Q: The target is the putative Se/S carrier protein-like domain-containing protein from Clostridium.

Target sequence: MYKNEQSQCLLVFASRNQAVFLFNKLIKKGYKVKLISTPCSISAGCTQSIKFMENDIQAIMAEAKNSNMIIKGIYQITKNGAKYSYIKII

Starting nanobody, numbered sequentially along its chain: EVQLVESGGGLVQTGGSLRLSCTASGSDFRFRVMGWYRQVPGTQYELVAGILSSGRINYEDSVKGRFTISRDNAKNTLYLQMNSLKPEDTGMYYCAGIDAKTNKLSWGQGTQVTVSS

The predicted pose of the binder on its target:
């Protein structure tokens, strides 16, 4: 069970339009993703990010490559009590 | 900087087998996520098989039971054993991985696999 569950990750983009475009493509292909506001600890701007399960990271990277996305990074989401932390993993 | 180099592609008939290798340059280096991707001519990249940080292995549905991904950490080499090949498997196969030390994504140059009917 544990080996089949992965941490949640955030795919962070240089622009909001890239996030929305890729999000819609991923939903259409059946990926379980969410479009969320980028946490302030990651970006001071009003940007959006795609939340996904780490198990899908390789498929997500392929789709970003297919769409020529400019990725600022991929972060692992960690919860310590009531607080979320974001560790850059790409 | 780590470089990924694919080899083992070629021309093979339907039902045949090939073994792809992906070797990472450098010593003291470990990938924590590695995988094989393919690009069918005129189409997009898709994940074929991958190994995640946890050790979880993922296969695309169309290759399950025919392809086996494995890695040899001592040699910094990722393998893809491809059996019962079909014309639909034709494409350029790329190795990609995330360097555990630098967190940088590395993407190889690709090796061509052509399956004739």
């Amino acid at each position: 069970m544990y080996k089949n569950e992965q941490s949640q990750c955030l795919l962070v983009f240089a622009s909001r339009n890239q996030a929305v475009f890729l999000f819609n493509k991923l939903i259409k292909k059946g990926y379980k993703v969410k479009l969320i506001s980028t946490p302030c600890s990651i970006s001071a701007g009003c940007t959006q990010s795609i939340k996904f399960m780490e198990n899908d990271i390789q498929a997500i990277m392929a789709e970003a490559k297919n769409s020529n996305m400019i990725i600022k990074g991929i972060y692992q989401i960690t919860k310590n009590g009531a607080k979320y932390s974001y560790i850059k993993i790409i | 900087e780590v470089q990924l180099v694919e080899s083992g592609g070629g021309l093979v008939q339907t039902g045949g087998s090939l073994r792809l290798s992906c070797t990472a340059s450098g010593s003291d280096f470990r990938f924590r996520v590695m995988g094989w991707y393919r690009q069918v001519p005129g189409t997009q990249y898709e994940l074929v098989a991958g190994i995640l940080s946890s050790g979880r292995i993922n296969y695309e549905d169309s290759v399950k039971g025919r392809f086996t991904i494995s890695r040899d950490n001592a040699k910094n080499t990722l393998y893809l054993q491809m059996n019962s090949l079909k014309p639909e498997d034709t494409g350029m196969y790329y190795c990609a991985g995330i360097d555990a030390k630098t967190n940088k994504l590395s993407w190889g140059q690709g090796t061509q696999v052509t399956v004739s009917s």

A: All structures and outcomes here are computed predictions, not measurements.

Q: Is predicted binding worse or better with glutamine in place of the binder's Ile51, threonine in place of Leu52 and asparagine in place of Ser53? In this loop, CDR2, Leu52 rests against target Asn55 and Gln58, while its neighbours graze Gln58 and Glu54.

A: Worse, so the starting design remains the incumbent. No reliable pose emerges to explain why.

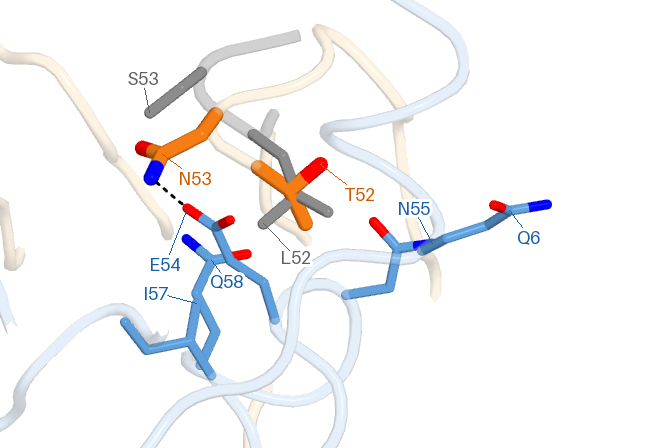
Threonine at 52 and asparagine at 53 near target Glu54, Asn55 and Gln58, with old side chains gray, new ones orange and target residues blue. Here and below, any dashes link polar atoms that lie close in one sampled model; only those that persist from model to model count as bonds in the text.

Q: Is histidine in place of CDR1's Met34, with methionine in place of Gly50 and valine in place of Leu52, likely to hurt? All three meet target Gln58, Met34 through a backbone hydrogen bond.

A: No, predicted binding stays about the same, and the incumbent stands. The binder sits differently, with all three new residues against target Ile90, so fresh contacts may offset lost ones.

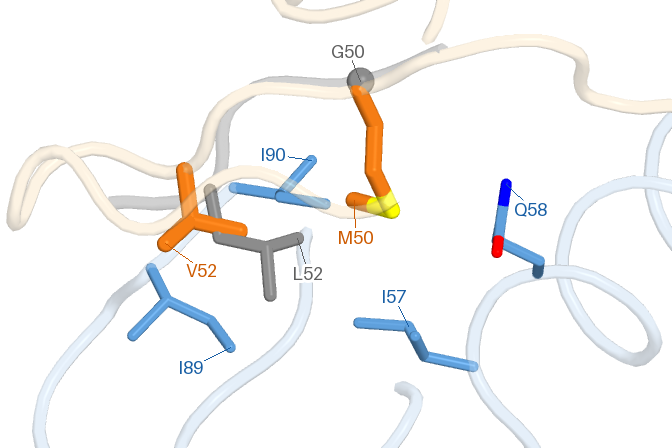
Valine at 52 and methionine at 50 near target Ile57, Gln58, Ile89 and Ile90, with the old binder overlaid on the new pose.

Q: Do tyrosine in place of Ile51, serine in place of Asp99 and isoleucine in place of Ala100 weaken or strengthen modelled binding? Ile51 grazes target Gln58; the other two, in CDR3, lack steady contacts.

A: They strengthen it and are carried forward. Tyr51's backbone hydrogen-bonds to target Gln58, while binder Arg32 reaches target Ile89 and binder Ser53 bonds to target Glu54. Ser99 and Ile100 make no lasting contact, so the trio may work by repositioning the loops.

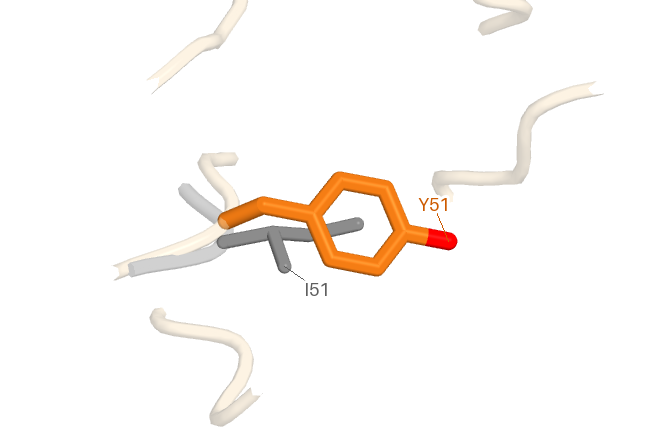
Tyrosine in place of Ile51, with no target residue close enough to draw.

Q: Can a variant with isoleucine in place of Tyr51, methionine in place of Arg56 and alanine in place of Ile100 out-bind the incumbent in prediction? Binder Arg56 lies against target Tyr2.

A: No, it is predicted to fall far short, with no dependable pose. Undoing two of the previous substitutions may contribute.

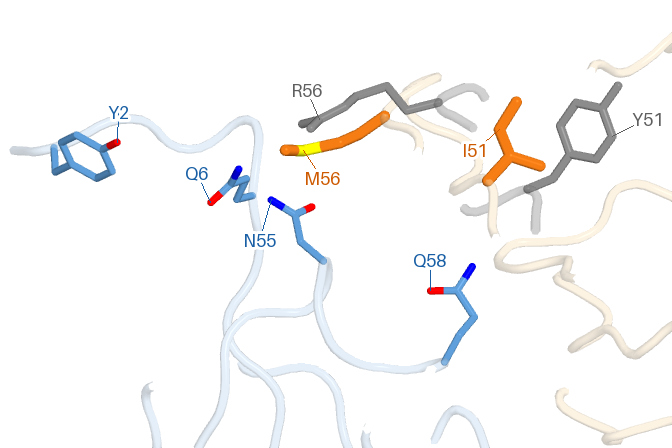
Methionine at 56 and isoleucine at 51 near target Tyr2, Asn55 and Gln58.

Q: How does predicted affinity compare with isoleucine in place of Leu105, a CDR3 residue touching target Met61?

A: It outperforms the incumbent and replaces it. Ile105 keeps that contact and adds target Ile90, so its different branching probably fits this hydrophobic patch better.

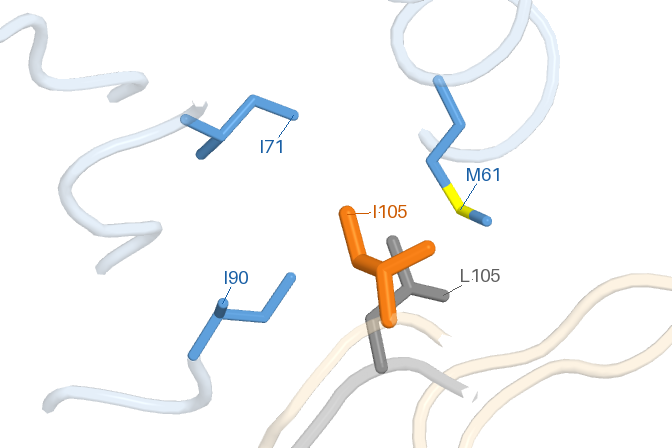
Isoleucine in place of Leu105 near target Met61, Ile71 and Ile90.

Q: Is modelled binding worse or better with isoleucine in place of Gly35 and phenylalanine in place of both Tyr51 and Ser53? The first two meet target Gln58; Ser53 bonds to target Glu54.

A: Far worse. Phe51 keeps the backbone bond and Phe53 reaches target Ile57 and Ile89. Ile35 presses on target Gln58 while binder Val33 and Met34 lose it, suggesting crowding.

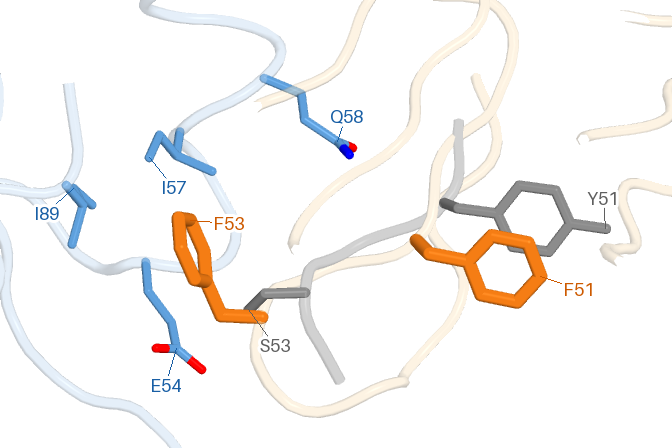
Phenylalanines at 51 and 53 near target Glu54, Ile57, Gln58 and Ile89.

Q: Is valine in place of Arg32, with leucine in place of both binder Ile57 and Ile98, likely to hurt? Arg32 bonds to target Ile89's backbone, binder Ile57 has no steady partner, and Ile98 touches target Ile57, Met61 and Ile90.

A: Yes, predicted binding suffers. Leu98 adds target Ile74, but Val32 lacks arginine's hydrogen bond and binder Ile105 loses target Ile90. The contacts leave the cause unclear.

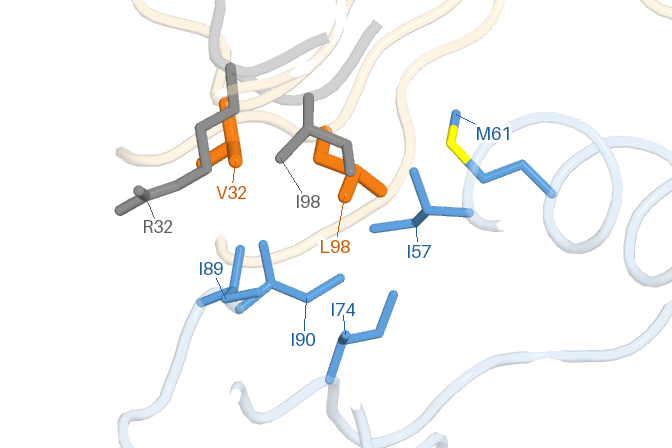
Leucine at 98 and valine at 32 near target Met61, Ile74, Ile89 and Ile90.

Q: Do glutamate in place of Tyr51, arginine in place of Ile98 and phenylalanine in place of Asn103 weaken or strengthen predicted binding? They currently meet the target's Gln58, hydrophobic patch and Ile89, respectively.

A: They weaken it greatly, leaving no credible pose. Burying arginine's charge among hydrophobic side chains is one plausible cost.

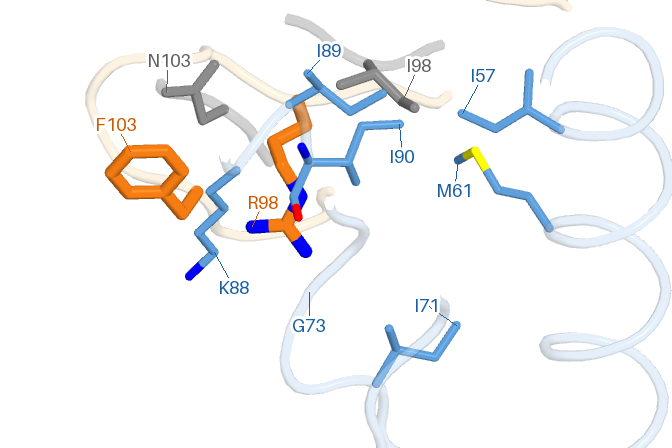
Arginine at 98 and phenylalanine at 103 near target Ile57, Met61, Ile89 and Ile90.

Q: Can threonine in place of Tyr51, glutamine in place of Arg56 and tryptophan in place of Ala96 beat the incumbent? Tyr51 bonds to target Gln58; the others skim target Asn55 and Met61.

A: No, predicted binding falls far short. The pose is uncertain, though tryptophan may be too large for alanine's space.

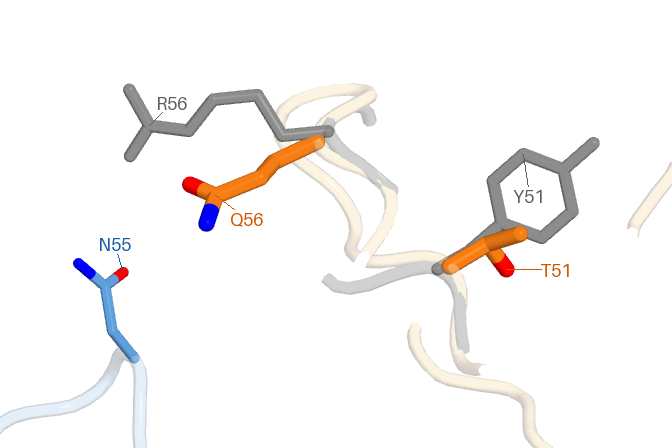
Glutamine at 56 and threonine at 51, overlaid on the earlier pose, with target Asn55.

Q: How does a variant with valine in place of Arg32, leucine in place of Ile98 and threonine in place of Lys104 compare? Arg32 holds target Ile89, Ile98 sits on the hydrophobic patch, and Lys104 has no steady partner.

A: Its predicted affinity is higher, making it the incumbent. Leu98 gains target Ile74, while binder Asn103 meets target Ile90 and Thr104 brushes it. Val32 and Leu98 fare worse alongside binder Leu57, so adding Thr104, keeping binder Ile57, or both apparently matter.

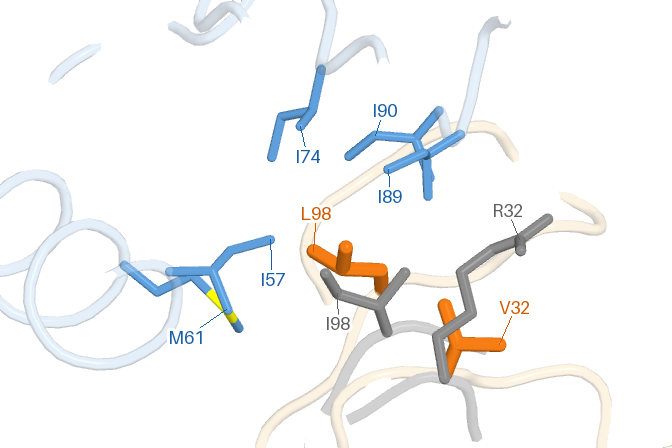
Leucine at 98 and valine at 32 near target Ile57, Met61, Ile74, Ile89 and Ile90.

Q: Is predicted binding worse or better with methionine in place of Leu52, lysine in place of Gly97 and isoleucine in place of Leu98? Leu52 touches target Asn55, Gly97 grazes target Met61, and Leu98 covers target Met61, Ile74 and Ile90.

A: Far worse. Met52 shifts to target Glu54 and Ile57, Lys97 finds no partner, and Ile98 keeps only Ile90. Framework contacts with target Lys29 and Asn66 also slip, suggesting a disturbed fit.

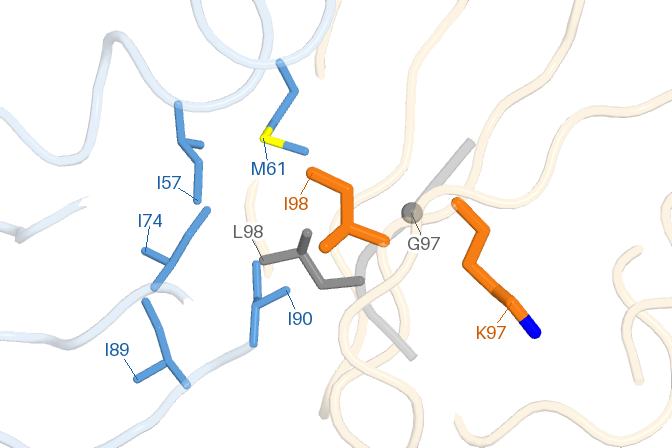
Isoleucine at 98 and lysine at 97 near target Met61, Ile74 and Ile90.

Q: Are threonine in place of Asp28, isoleucine in place of Ser53 and proline in place of Ile105 likely to hurt? Asp28 lacks steady contacts, Ser53 bonds to target Glu54, and Ile105 touches target Met61 and Ile71.

A: No, they are predicted to help, and all are kept. Ile53 spans target Glu54, Ile57, Gln76 and Ile89, Pro105 retains Ile71, and Thr28 stays unengaged. Binder Val33 and Ile100 gain backbone bonds to target Gln58 and Lys88. Broader packing and a stiffer CDR3 may both contribute.

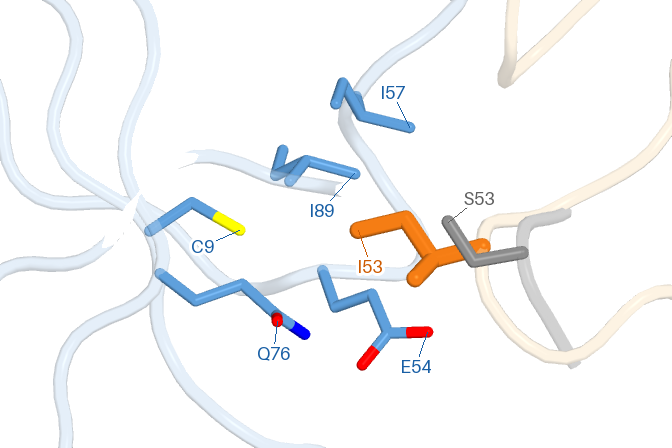
Isoleucine in place of Ser53 near target Glu54, Ile57, Gln76 and Ile89.

Q: Do glutamine in place of Tyr51, alanine in place of Leu52 and arginine in place of Gly97 weaken or strengthen modelled binding? Their target neighbours are Gln58, Asn55 and Met61.

A: They weaken it sharply. Without a trustworthy pose, lost CDR2 packing and crowding at 97 are only guesses.

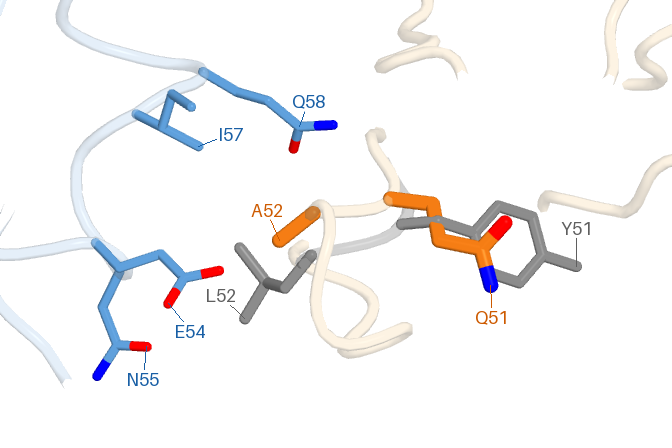
Alanine at 52 and glutamine at 51 near target Glu54, Asn55 and Gln58.

Q: Can asparagine in place of Leu52, which leans on target Asn55, beat the incumbent alone?

A: No, predicted binding falls short. Asn52 hydrogen-bonds to Asn55, but CDR3 loses backbone bonds to target Lys88 and Ile74. Leucine's packing probably seats the binder better.

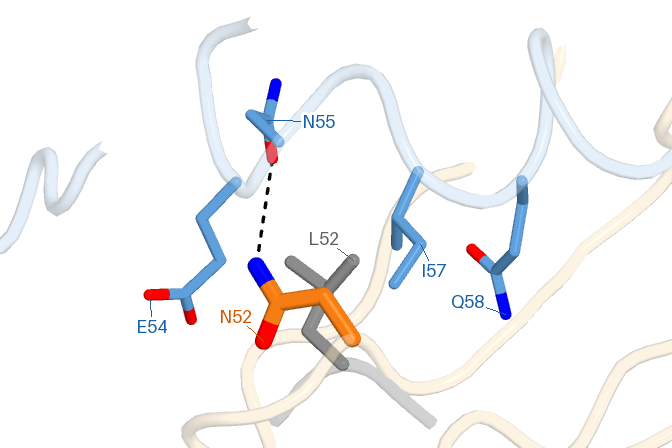
Asparagine in place of Leu52 near target Glu54, Asn55 and Gln58.

Q: How does a variant with lysine in place of Gly35, glutamate in place of Leu98 and serine in place of Thr104 compare? Gly35 grazes target Gln58, Leu98 touches target Ile74 and Ile89, and Thr104 meets target Lys72.

A: Its predicted affinity is far below the incumbent's, with no convincing pose. Charges probably suit neither the tight space at 35 nor the hydrophobic surroundings of 98.

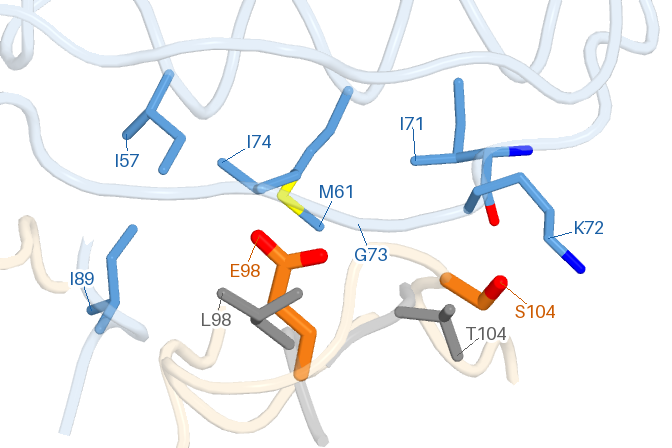
Glutamate at 98 and serine at 104, overlaid on the earlier pose, near target Lys72, Ile74 and Ile89.

Q: Is predicted binding worse or better with asparagine in place of Gly35, isoleucine in place of Leu52 and lysine in place of Arg56? Gly35 borders target Gln58; the others contact target Asn55.

A: Far worse. Asn35 bonds to Gln58, Ile52 packs more widely and Lys56 keeps arginine's bond to Asn55. Yet binder Val33 loses target Ile57 and Gln58, again suggesting that a side chain at 35 displaces CDR1.

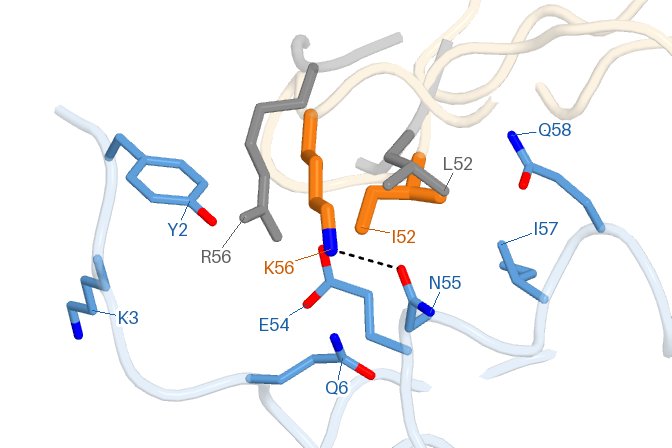
Isoleucine at 52 and lysine at 56 near target Glu54, Asn55, Ile57 and Gln58.

Q: Are isoleucine in place of Tyr51, serine in place of Ile53 and leucine in place of binder Ile57 likely to hurt? Tyr51 bonds to target Gln58, Ile53 bridges target Glu54 and Ile89, and position 57 lacks steady contacts.

A: Yes, predicted binding suffers greatly. Ile51 only grazes Gln58, Ser53 trades broad packing for a bond to Glu54, and Leu57 stays unengaged. Binder Val33 and Ile100 lose their backbone bonds, suggesting that CDR2 supports the other loops.

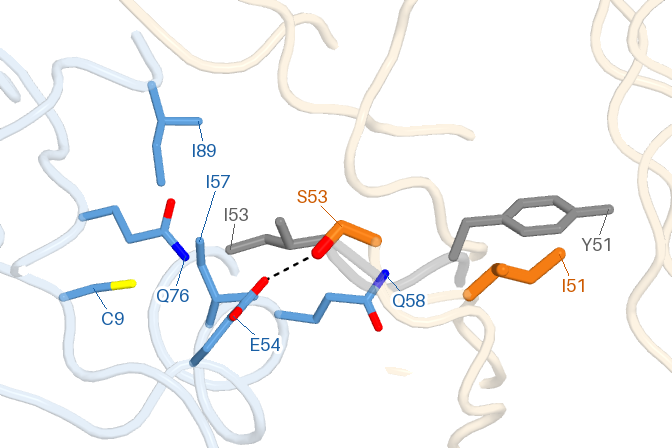
Serine at 53 and isoleucine at 51 near target Glu54, Gln58, Gln76 and Ile89.

Q: Which design is best overall?

A: The one carrying Thr28, Val32, Tyr51, Ile53, Leu98, Ser99, Ile100, Thr104 and Pro105. It has a confidently modelled interface and is predicted to bind far better than the start.

Final sequence: EVQLVESGGGLVQTGGSLRLSCTASGSTFRFVVMGWYRQVPGTQYELVAGYLISGRINYEDSVKGRFTISRDNAKNTLYLQMNSLKPEDTGMYYCAGLSIKTNTPSWGQGTQVTVSS

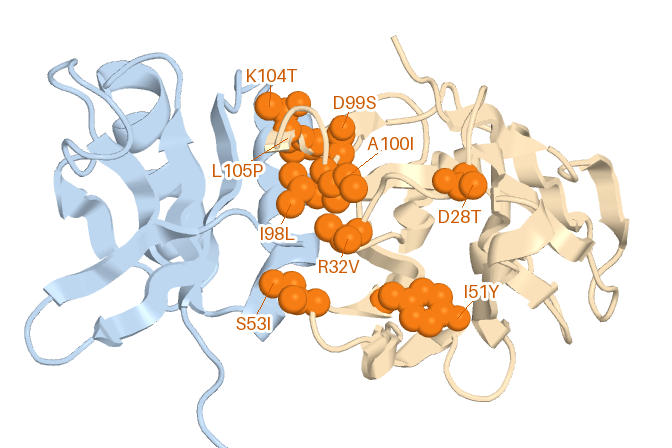
The whole final complex, with the target pale blue, the binder pale orange and side chains that differ from the start as orange spheres.

Q: What does this target want from a binder?

A: The predictions favor backbone hydrogen bonds from binder Val33, Met34 and Tyr51 to target Gln58, and from binder Ile100 and Asn103 to target Lys88 and Ile74. They favor nonpolar side chains at binder 52, 53, 98 and 105, covering target Asn55, Ile57, Ile71, Ile74 and Ile89. The framework's aromatic Tyr37, Tyr45 and Trp107 hold the target helix from Gln58 to Asn66.

They also favor keeping binder Tyr51 and the glycines at 35 and 97, and avoiding charge at 98, although that evidence comes from combined substitutions. Avoid gaining a side-chain hydrogen bond at the expense of packing and backbone bonds, as with asparagine at 52.